Student: The target is Ycf64, an uncharacterized monothiol glutaredoxin from Porphyra purpurea: MDIETKKVIEQILDNNKIVLFMKGSKLMPMCGFSNTAIQILNTLNTDYFTYDILENENIRQAIKEHSSWPTIPQLYINREFVGGADIMLELFEQGELQAQVETLLAA
The starting binder is an antibody Fv: VH: QVQLVQSGAEVKKPGASVKVSCKASGYTGSVELDHWVRQAPGQGLEWMGWILPRYGVANYAQKVQGRVTMTADTSTSTAYMDLRSLRSDDTAVYYCARYDKDDLGFVWGQGTTVTVSS VL: DIVMTQTPLSLSVTPGQPASISCKSSQSLDDYDADTDLYWYLQKPGQPPQLLIYEVSKRASGVPDRFSGSGSGTDFTLKISRVEAEDVGIYYCMQLLDTVFTFGQGTKVEIK

Predicted structure:
Amino acid sequence: MDIETKKVIEQILDNNKIVLFMKGSKLMPMCGFSNTAIQILNTLNTDYFTYDILENENIRQAIKEHSSWPTIPQLYINREFVGGADIMLELFEQGELQAQVETLLAA
Amino acid sequence: QVQLVQSGAEVKKPGASVKVSCKASGYTGSVELDHWVRQAPGQGLEWMGWILPRYGVANYAQKVQGRVTMTADTSTSTAYMDLRSLRSDDTAVYYCARYDKDDLGFVWGQGTTVTVSS
Amino acid sequence: DIVMTQTPLSLSVTPGQPASISCKSSQSLDDYDADTDLYWYLQKPGQPPQLLIYEVSKRASGVPDRFSGSGSGTDFTLKISRVEAEDVGIYYCMQLLDTVFTFGQGTKVEIK
Repeated sequence: MDIETKKVIEQILDNNKIVLFMKGSKLMPMCGFSNTAIQILNTLNTDYFTYDILENENIRQAIKEHSSWPTIPQLYINREFVGGADIMLELFEQGELQAQVETLLAA
Repeated sequence: QVQLVQSGAEVKKPGASVKVSCKASGYTGSVELDHWVRQAPGQGLEWMGWILPRYGVANYAQKVQGRVTMTADTSTSTAYMDLRSLRSDDTAVYYCARYDKDDLGFVWGQGTTVTVSS
Repeated sequence: DIVMTQTPLSLSVTPGQPASISCKSSQSLDDYDADTDLYWYLQKPGQPPQLLIYEVSKRASGVPDRFSGSGSGTDFTLKISRVEAEDVGIYYCMQLLDTVFTFGQGTKVEIK
């Protein structure tokens, strides 16, 4: 991962409490997994930042190295990687994702 | 680099259970899945599911749903796969696998042979 | 569910000759955010699978350049430009769909 790409990722995570790296945008997700992630986050009724990895292949590769996670989308809460679509769905069904967001908003 | 070391071979009778362990070394402490894959003699690879040790949640392939439990002990960096109500067609080599960012692919354990015979 | 189909299932090759293995998905992988998550593995007798190709076409560390991967959509190919004795084993394609592994049936490569 080059230094400039690493700085961009770190800046995004520093400036936003909830970040989703995805294919497409909030209004136009470009794949089913990214759409699932967006639907879950919209149910939580909180602000979140999205980054469209289709805009930058270096970021797409680098975020996989950063998280040690091979797929897109990737959710981050308070700078920490949480999971992709399947993990988000599982944590949401168990109430864990809601609890993490509540903890973040109370701080 | 992650290394995965599995427990030794098992011989079981139909109807018994087996628990296979997979110990990781070089663990990074990130959110990671421990996958389980099996291979019957002369057959291809069959994904069984995963455990997410950080949250203690698991996801299972449809074919083994209801008979399998995957768990993890984060203090020992060890994942477990417990397969119940064994049948002769559960005879296979069982592998654990984990994504490794340095290899950009999955690292596999050495395999655990489980033989189910009457 | 996505099914990955490999052809041929068995291949007997004269040393030094090329080999080609096809892997086809039952649905376009572009629709499932999986367009870059296709892997090729070689399983030698008595060993776990070892990585050859990741992200469709990228060789893993230490893999000779006689191995190449290509493809998109539903059709993916592994090529060995000149088969050597050490290349004997069973080749698998694997698609990663978010967290789910989907394997092809395997292709056994032998030296004749």
How does it sit?

Tutor: All structures and outcomes here are computed, not measured. Binder residues carry HC or LC, for heavy or light chain, and are numbered sequentially along each; unlabelled residues are the target's.

HC CDR2 covers Ile87, Glu90 and Leu91, while HC Tyr99 lies against the Ser68 to Pro70 loop. Acidic LC side chains pair with Lys23, Arg60 and Lys64, and LC CDR3 hydrogen-bonds to Thr71 and Asp86.

Student: LC Leu97 grazes Phe33 and Asp86. What does L97D do to affinity?

Tutor: Predicted affinity holds steady, so the starting design remains the parent. The aspartate rests against Phe33, but salt bridges elsewhere give way as other contacts form, perhaps an even trade.

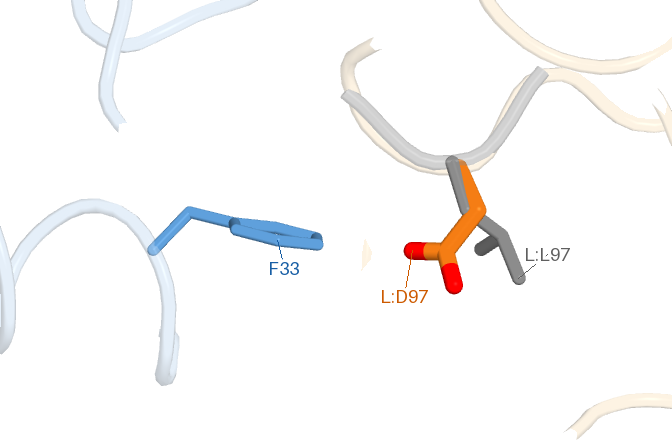
LC L97D beside Phe33, with the old side chain gray, the new orange and target residues blue. The close-ups each come from a single predicted structure, whose polar contacts are dashed; the text follows the consensus of the predictions, so the two can differ.

Student: LC Ala34 lightly touches Lys23. What would you anticipate from A34G?

Tutor: A decline in predicted binding. Glycine makes no lasting contact, and LC Asp33 loses its salt bridge to Lys23. Removing the methyl may loosen the loop.

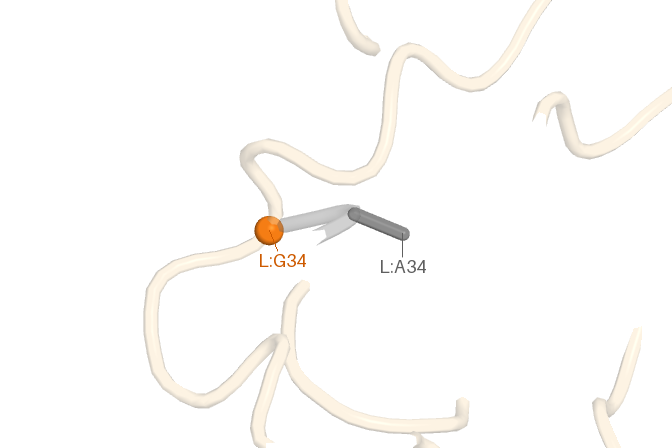
LC A34G, with the old binder overlaid on the new pose and no target residue near enough to draw.

Student: HC Lys101 lies against Glu65 and Ser68. Should K101H be avoided?

Tutor: Not necessarily; it is neutral in the model, though not kept. Histidine retains both contacts and adds a backbone hydrogen bond to Ser68, suggesting that lysine's charge is dispensable.

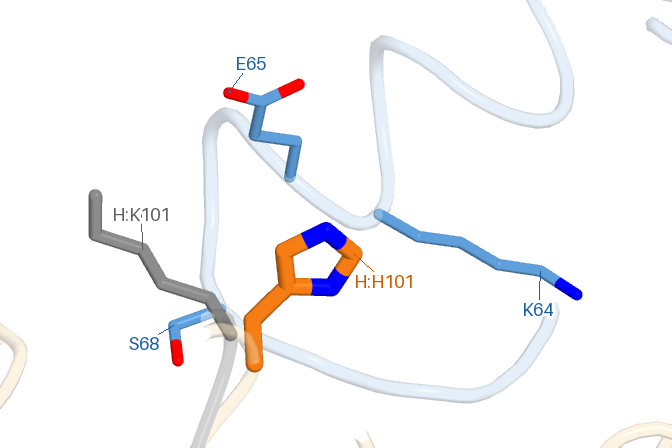
HC K101H with Lys64, Glu65 and Ser68.

Student: LC Tyr39 just brushes Pro70. Is it correct that the Y39F mutant outperforms the parent?

Tutor: No, predicted binding is on par, and the parent stays. Phenylalanine has no steady target contact; the hydroxyl probably contributes little.

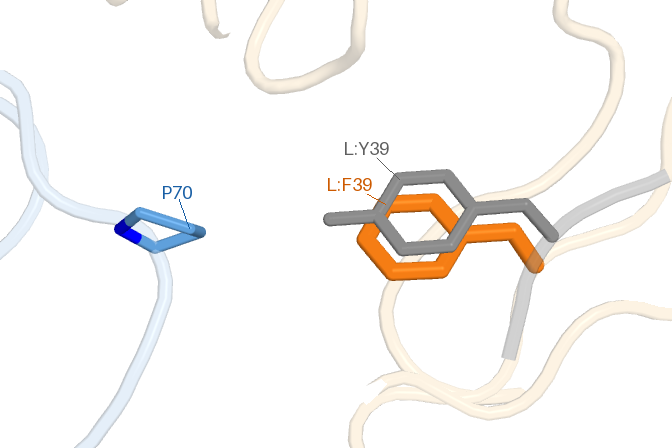
LC Y39F near Pro70.

Student: HC Val57 rests on Glu90 and Gln94. Does the V57I mutant bind less or more avidly?

Tutor: More avidly, by prediction, and it becomes the parent. Isoleucine touches the same residues, so the contacts alone don't explain the gain. Its extra carbon may fit this helical surface more snugly.

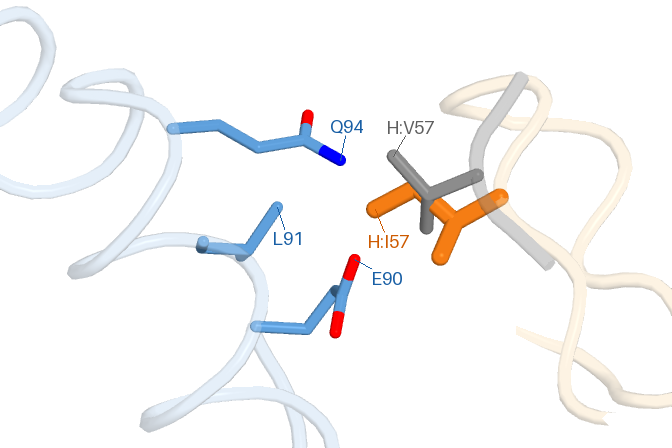
HC V57I with Glu90, Leu91 and Gln94.

Student: With HC Ile57 now on Glu90 and Gln94, what does I57H do to affinity?

Tutor: It lowers computed affinity. Histidine keeps both contacts and hydrogen-bonds to Glu96, but HC Tyr55 stops packing there. A polar ring may fit less well than a branched hydrocarbon.

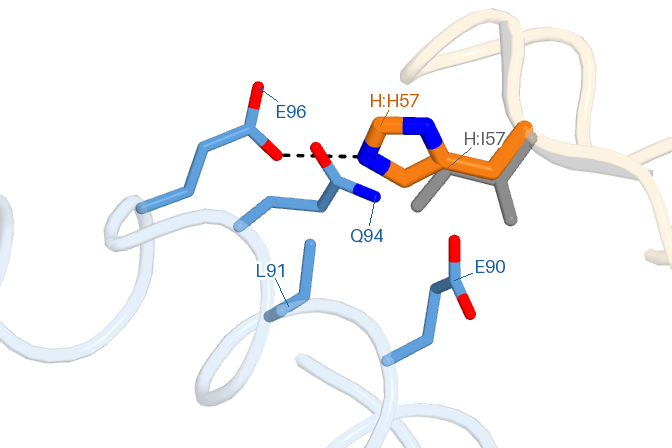
HC I57H with Glu90, Leu91, Gln94 and Glu96.

Student: In this parent, LC Asp33 only skims Cys31 and Phe33. What would you expect from D33V?

Tutor: A predicted improvement, which is carried forward. Valine packs against Phe33, LC Tyr32 bonds backbone to backbone with that residue, and LC Ala34 settles onto Lys23 and Ile72. A small nonpolar group probably suits the aromatic neighbour better than a carboxylate, which is costly to strip of water.

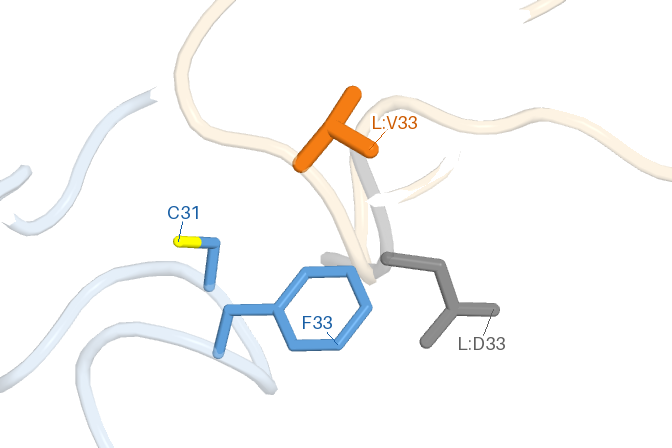
LC D33V with Cys31 and Phe33.

Student: HC Leu52 contacts Ile87. Should L52Y be avoided?

Tutor: Not necessarily; predicted binding is similar, so leucine stays. Tyrosine keeps the Ile87 contact and hydrogen-bonds to the Val82 backbone, but HC Tyr55 lets go of Glu96 and Gln100, possibly cancelling the benefit.

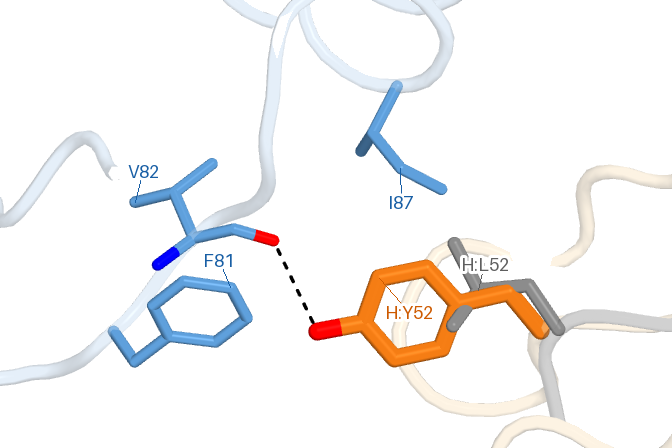
HC L52Y with Phe81, Val82 and Ile87.

Student: Returning to HC Lys101, against Glu65 and Ser68, does the K101I mutant outperform the parent?

Tutor: No, the two are computed to be level, and lysine remains. Isoleucine touches the same pair, again suggesting that no charge is needed here.

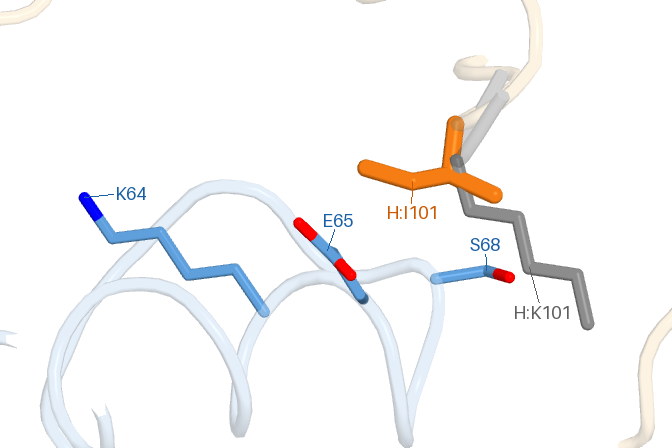
HC K101I with Lys64, Glu65 and Ser68.

Student: LC Asp37 forms a salt bridge with Lys64. Is binding less or more avid with D37T?

Tutor: About equally avid in the prediction, so the parent stands. Threonine gives up the bridge and only grazes Pro70 and Thr71. LC Glu55 still pairs with Lys64, which may suffice.

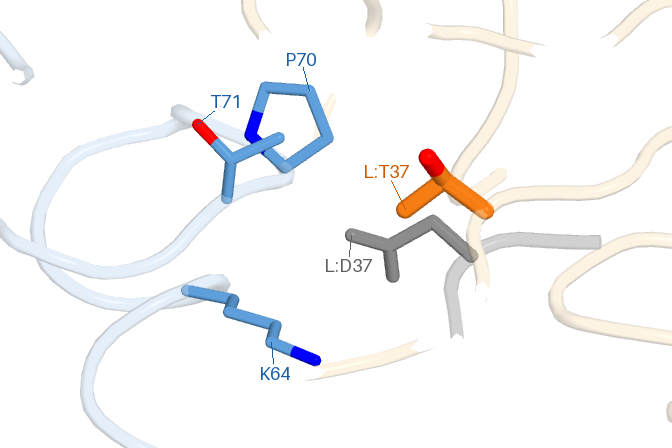
LC D37T with Lys64, Pro70 and Thr71.

Student: HC Tyr55 leans on Leu91 and Glu96 and hydrogen-bonds to Gln100. How does Y55F affect affinity?

Tutor: Predicted affinity falls. Phenylalanine preserves the ring's packing but cannot bond to Gln100. Since the substitution removes only the hydroxyl, that bond probably matters.

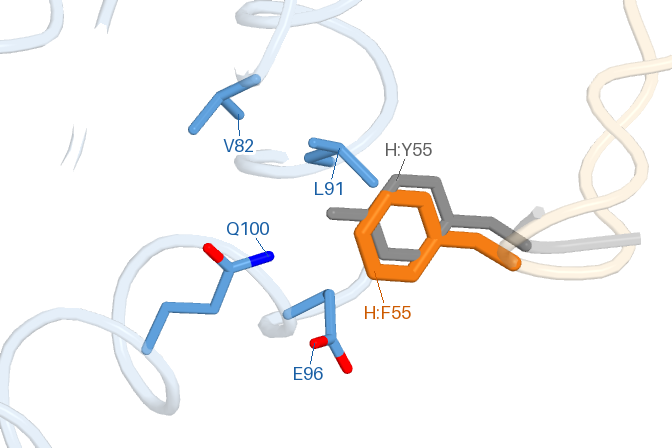
HC Y55F with Val82, Leu91, Glu96 and Gln100.

Student: HC Ile57 sits on Glu90 in the current parent. What would you anticipate from the reversion I57V?

Tutor: A decline in modelled binding. Valine touches Glu90, Leu91 and Gln94, so its own contacts don't explain it, although the distant bridge from LC Glu55 to Lys64 is lost. The preference for isoleucine holds in both directions.

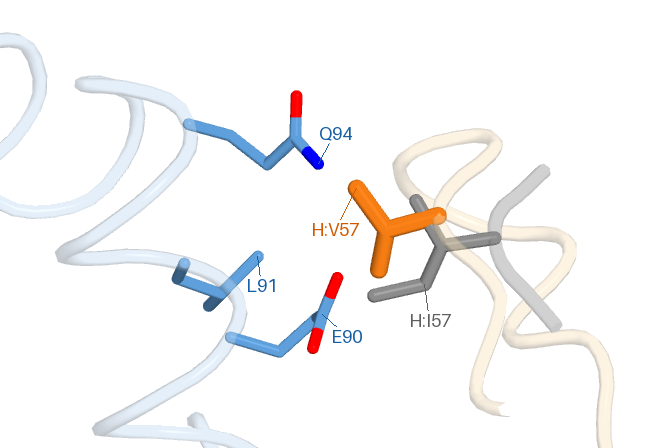
HC I57V with Glu90, Leu91 and Gln94.

Student: Back at LC Asp37, paired with Lys64, should D37Y be avoided?

Tutor: Not necessarily; it is predicted to be neutral, and isn't adopted. Tyrosine lies on Thr71 and hydrogen-bonds to the Ile72 backbone. Its loop loses backbone bonds to Gly32 and Phe33, which may offset those gains.

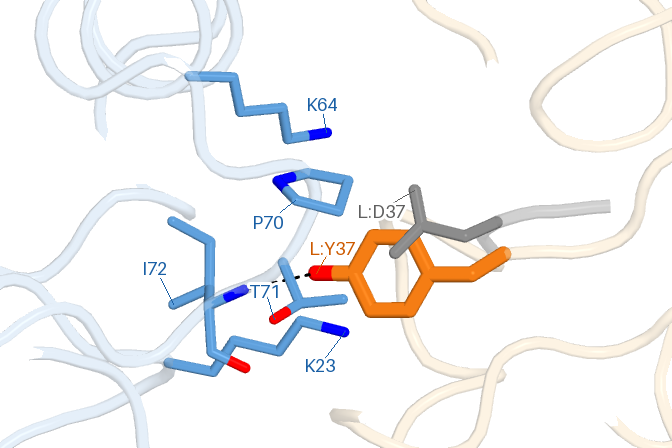
LC D37Y with Lys23, Lys64, Pro70, Thr71 and Ile72.

Student: Take HC Ile57 on Glu90 again. Is it correct that the I57Q mutant beats the parent?

Tutor: No, it is predicted to underperform. Glutamine hydrogen-bonds to Gln94 but leaves Glu90, and LC CDR1 loses backbone bonds to Gly32 and Phe33. As with histidine, a new hydrogen bond seems a poor replacement for isoleucine's fit.

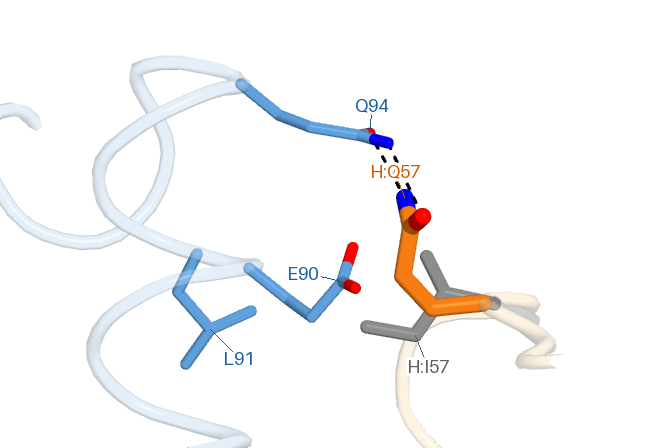
HC I57Q with Glu90, Leu91 and Gln94.

Student: HC Glu32 has no stable contact with the target. Does the E32H mutant bind less or more avidly?

Tutor: More avidly in the model, making it the new parent. Histidine only brushes Trp69, and HC Ile57 regains Gln94. Such small changes hardly explain the gain; removing a negative charge may contribute.

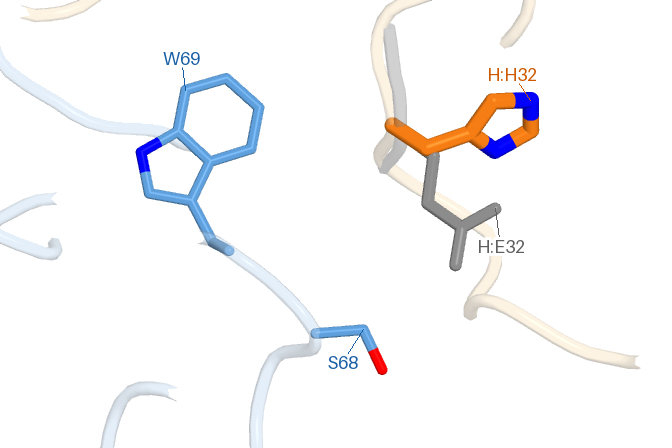
HC E32H with Ser68 and Trp69.

Student: LC Lys58 sits near Arg60, another positive charge. What does K58N do to affinity?

Tutor: Nothing meaningful, by prediction, so lysine stays. Asparagine removes the like-charge pairing but finds no steady partner. Any repulsion is probably weak.

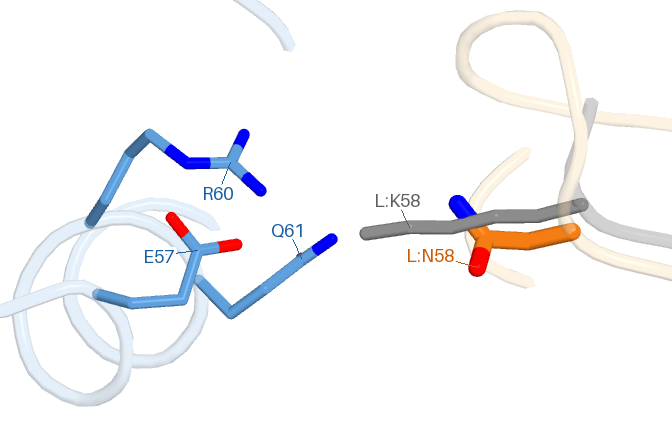
LC K58N with Glu57, Arg60 and Gln61.

Student: LC Val33 packs against the target's Phe33. What would you expect from V33Y?

Tutor: A slight decline in predicted binding. Tyrosine reaches Met30 and Leu54 instead, and the loop loses its backbone bonds to Gly32 and Phe33. The ring may be too bulky for valine's spot.

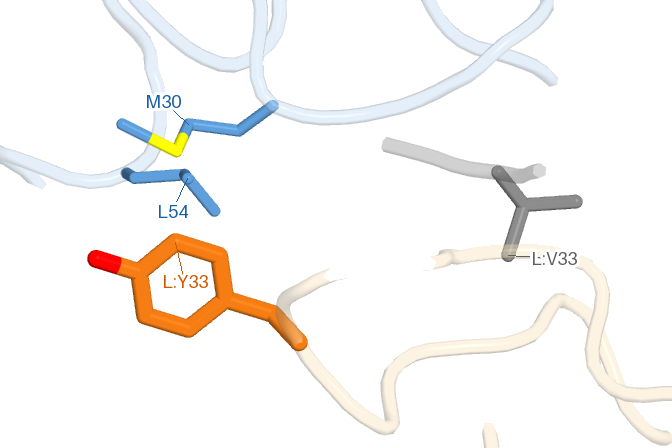
LC V33Y with Met30 and Leu54, the old binder overlaid on the new pose.

Student: Which design is best overall?

Tutor: The one with HC E32H/V57I and LC D33V. It is predicted to bind far better than the start, with a confidently modelled interface: VH: QVQLVQSGAEVKKPGASVKVSCKASGYTGSVHLDHWVRQAPGQGLEWMGWILPRYGIANYAQKVQGRVTMTADTSTSTAYMDLRSLRSDDTAVYYCARYDKDDLGFVWGQGTTVTVSS VL: DIVMTQTPLSLSVTPGQPASISCKSSQSLDDYVADTDLYWYLQKPGQPPQLLIYEVSKRASGVPDRFSGSGSGTDFTLKISRVEAEDVGIYYCMQLLDTVFTFGQGTKVEIK

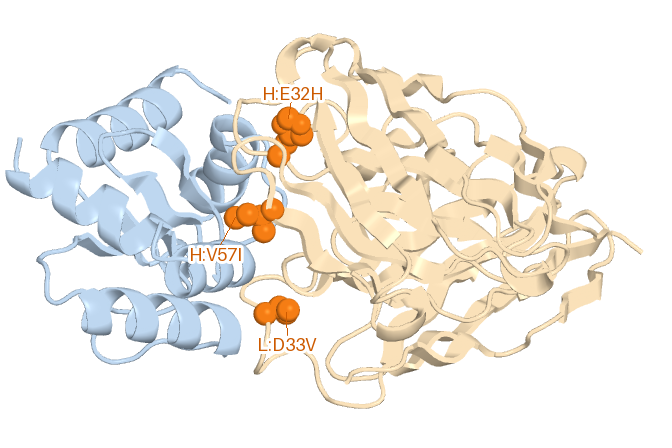
The final complex, target pale blue and binder pale orange, with side chains that differ from the start as orange spheres.

Student: So what does this target want from a binder?

Tutor: The predictions favor nonpolar and aromatic cover for its helical surface: HC Trp50 and HC Leu52 on Ile87, isoleucine at HC 57 against Glu90 and Gln94, and tyrosine at HC 55, its ring on Leu91 and its hydroxyl reaching Gln100. They favor a compact nonpolar residue at LC 33, where the loop can pair with the backbone of Gly32 and Phe33, and histidine over glutamate at HC 32, near Trp69.

HC Tyr99 on the Trp69 loop, and LC Asp98 and LC Thr99 around Thr71 and Asp86, also carry the modelled interface, though no mutant tests them. Acidic LC residues meet Arg60 and Lys64, but the bridge from LC Asp37 appears dispensable, as does the charge of HC Lys101.

The predictions argue against valine, histidine or glutamine at HC 57, phenylalanine at HC 55, glycine at LC 34, and aspartate or, more mildly, tyrosine at LC 33. An added hydrogen bond is no assurance of a predicted gain, especially when existing contacts give way.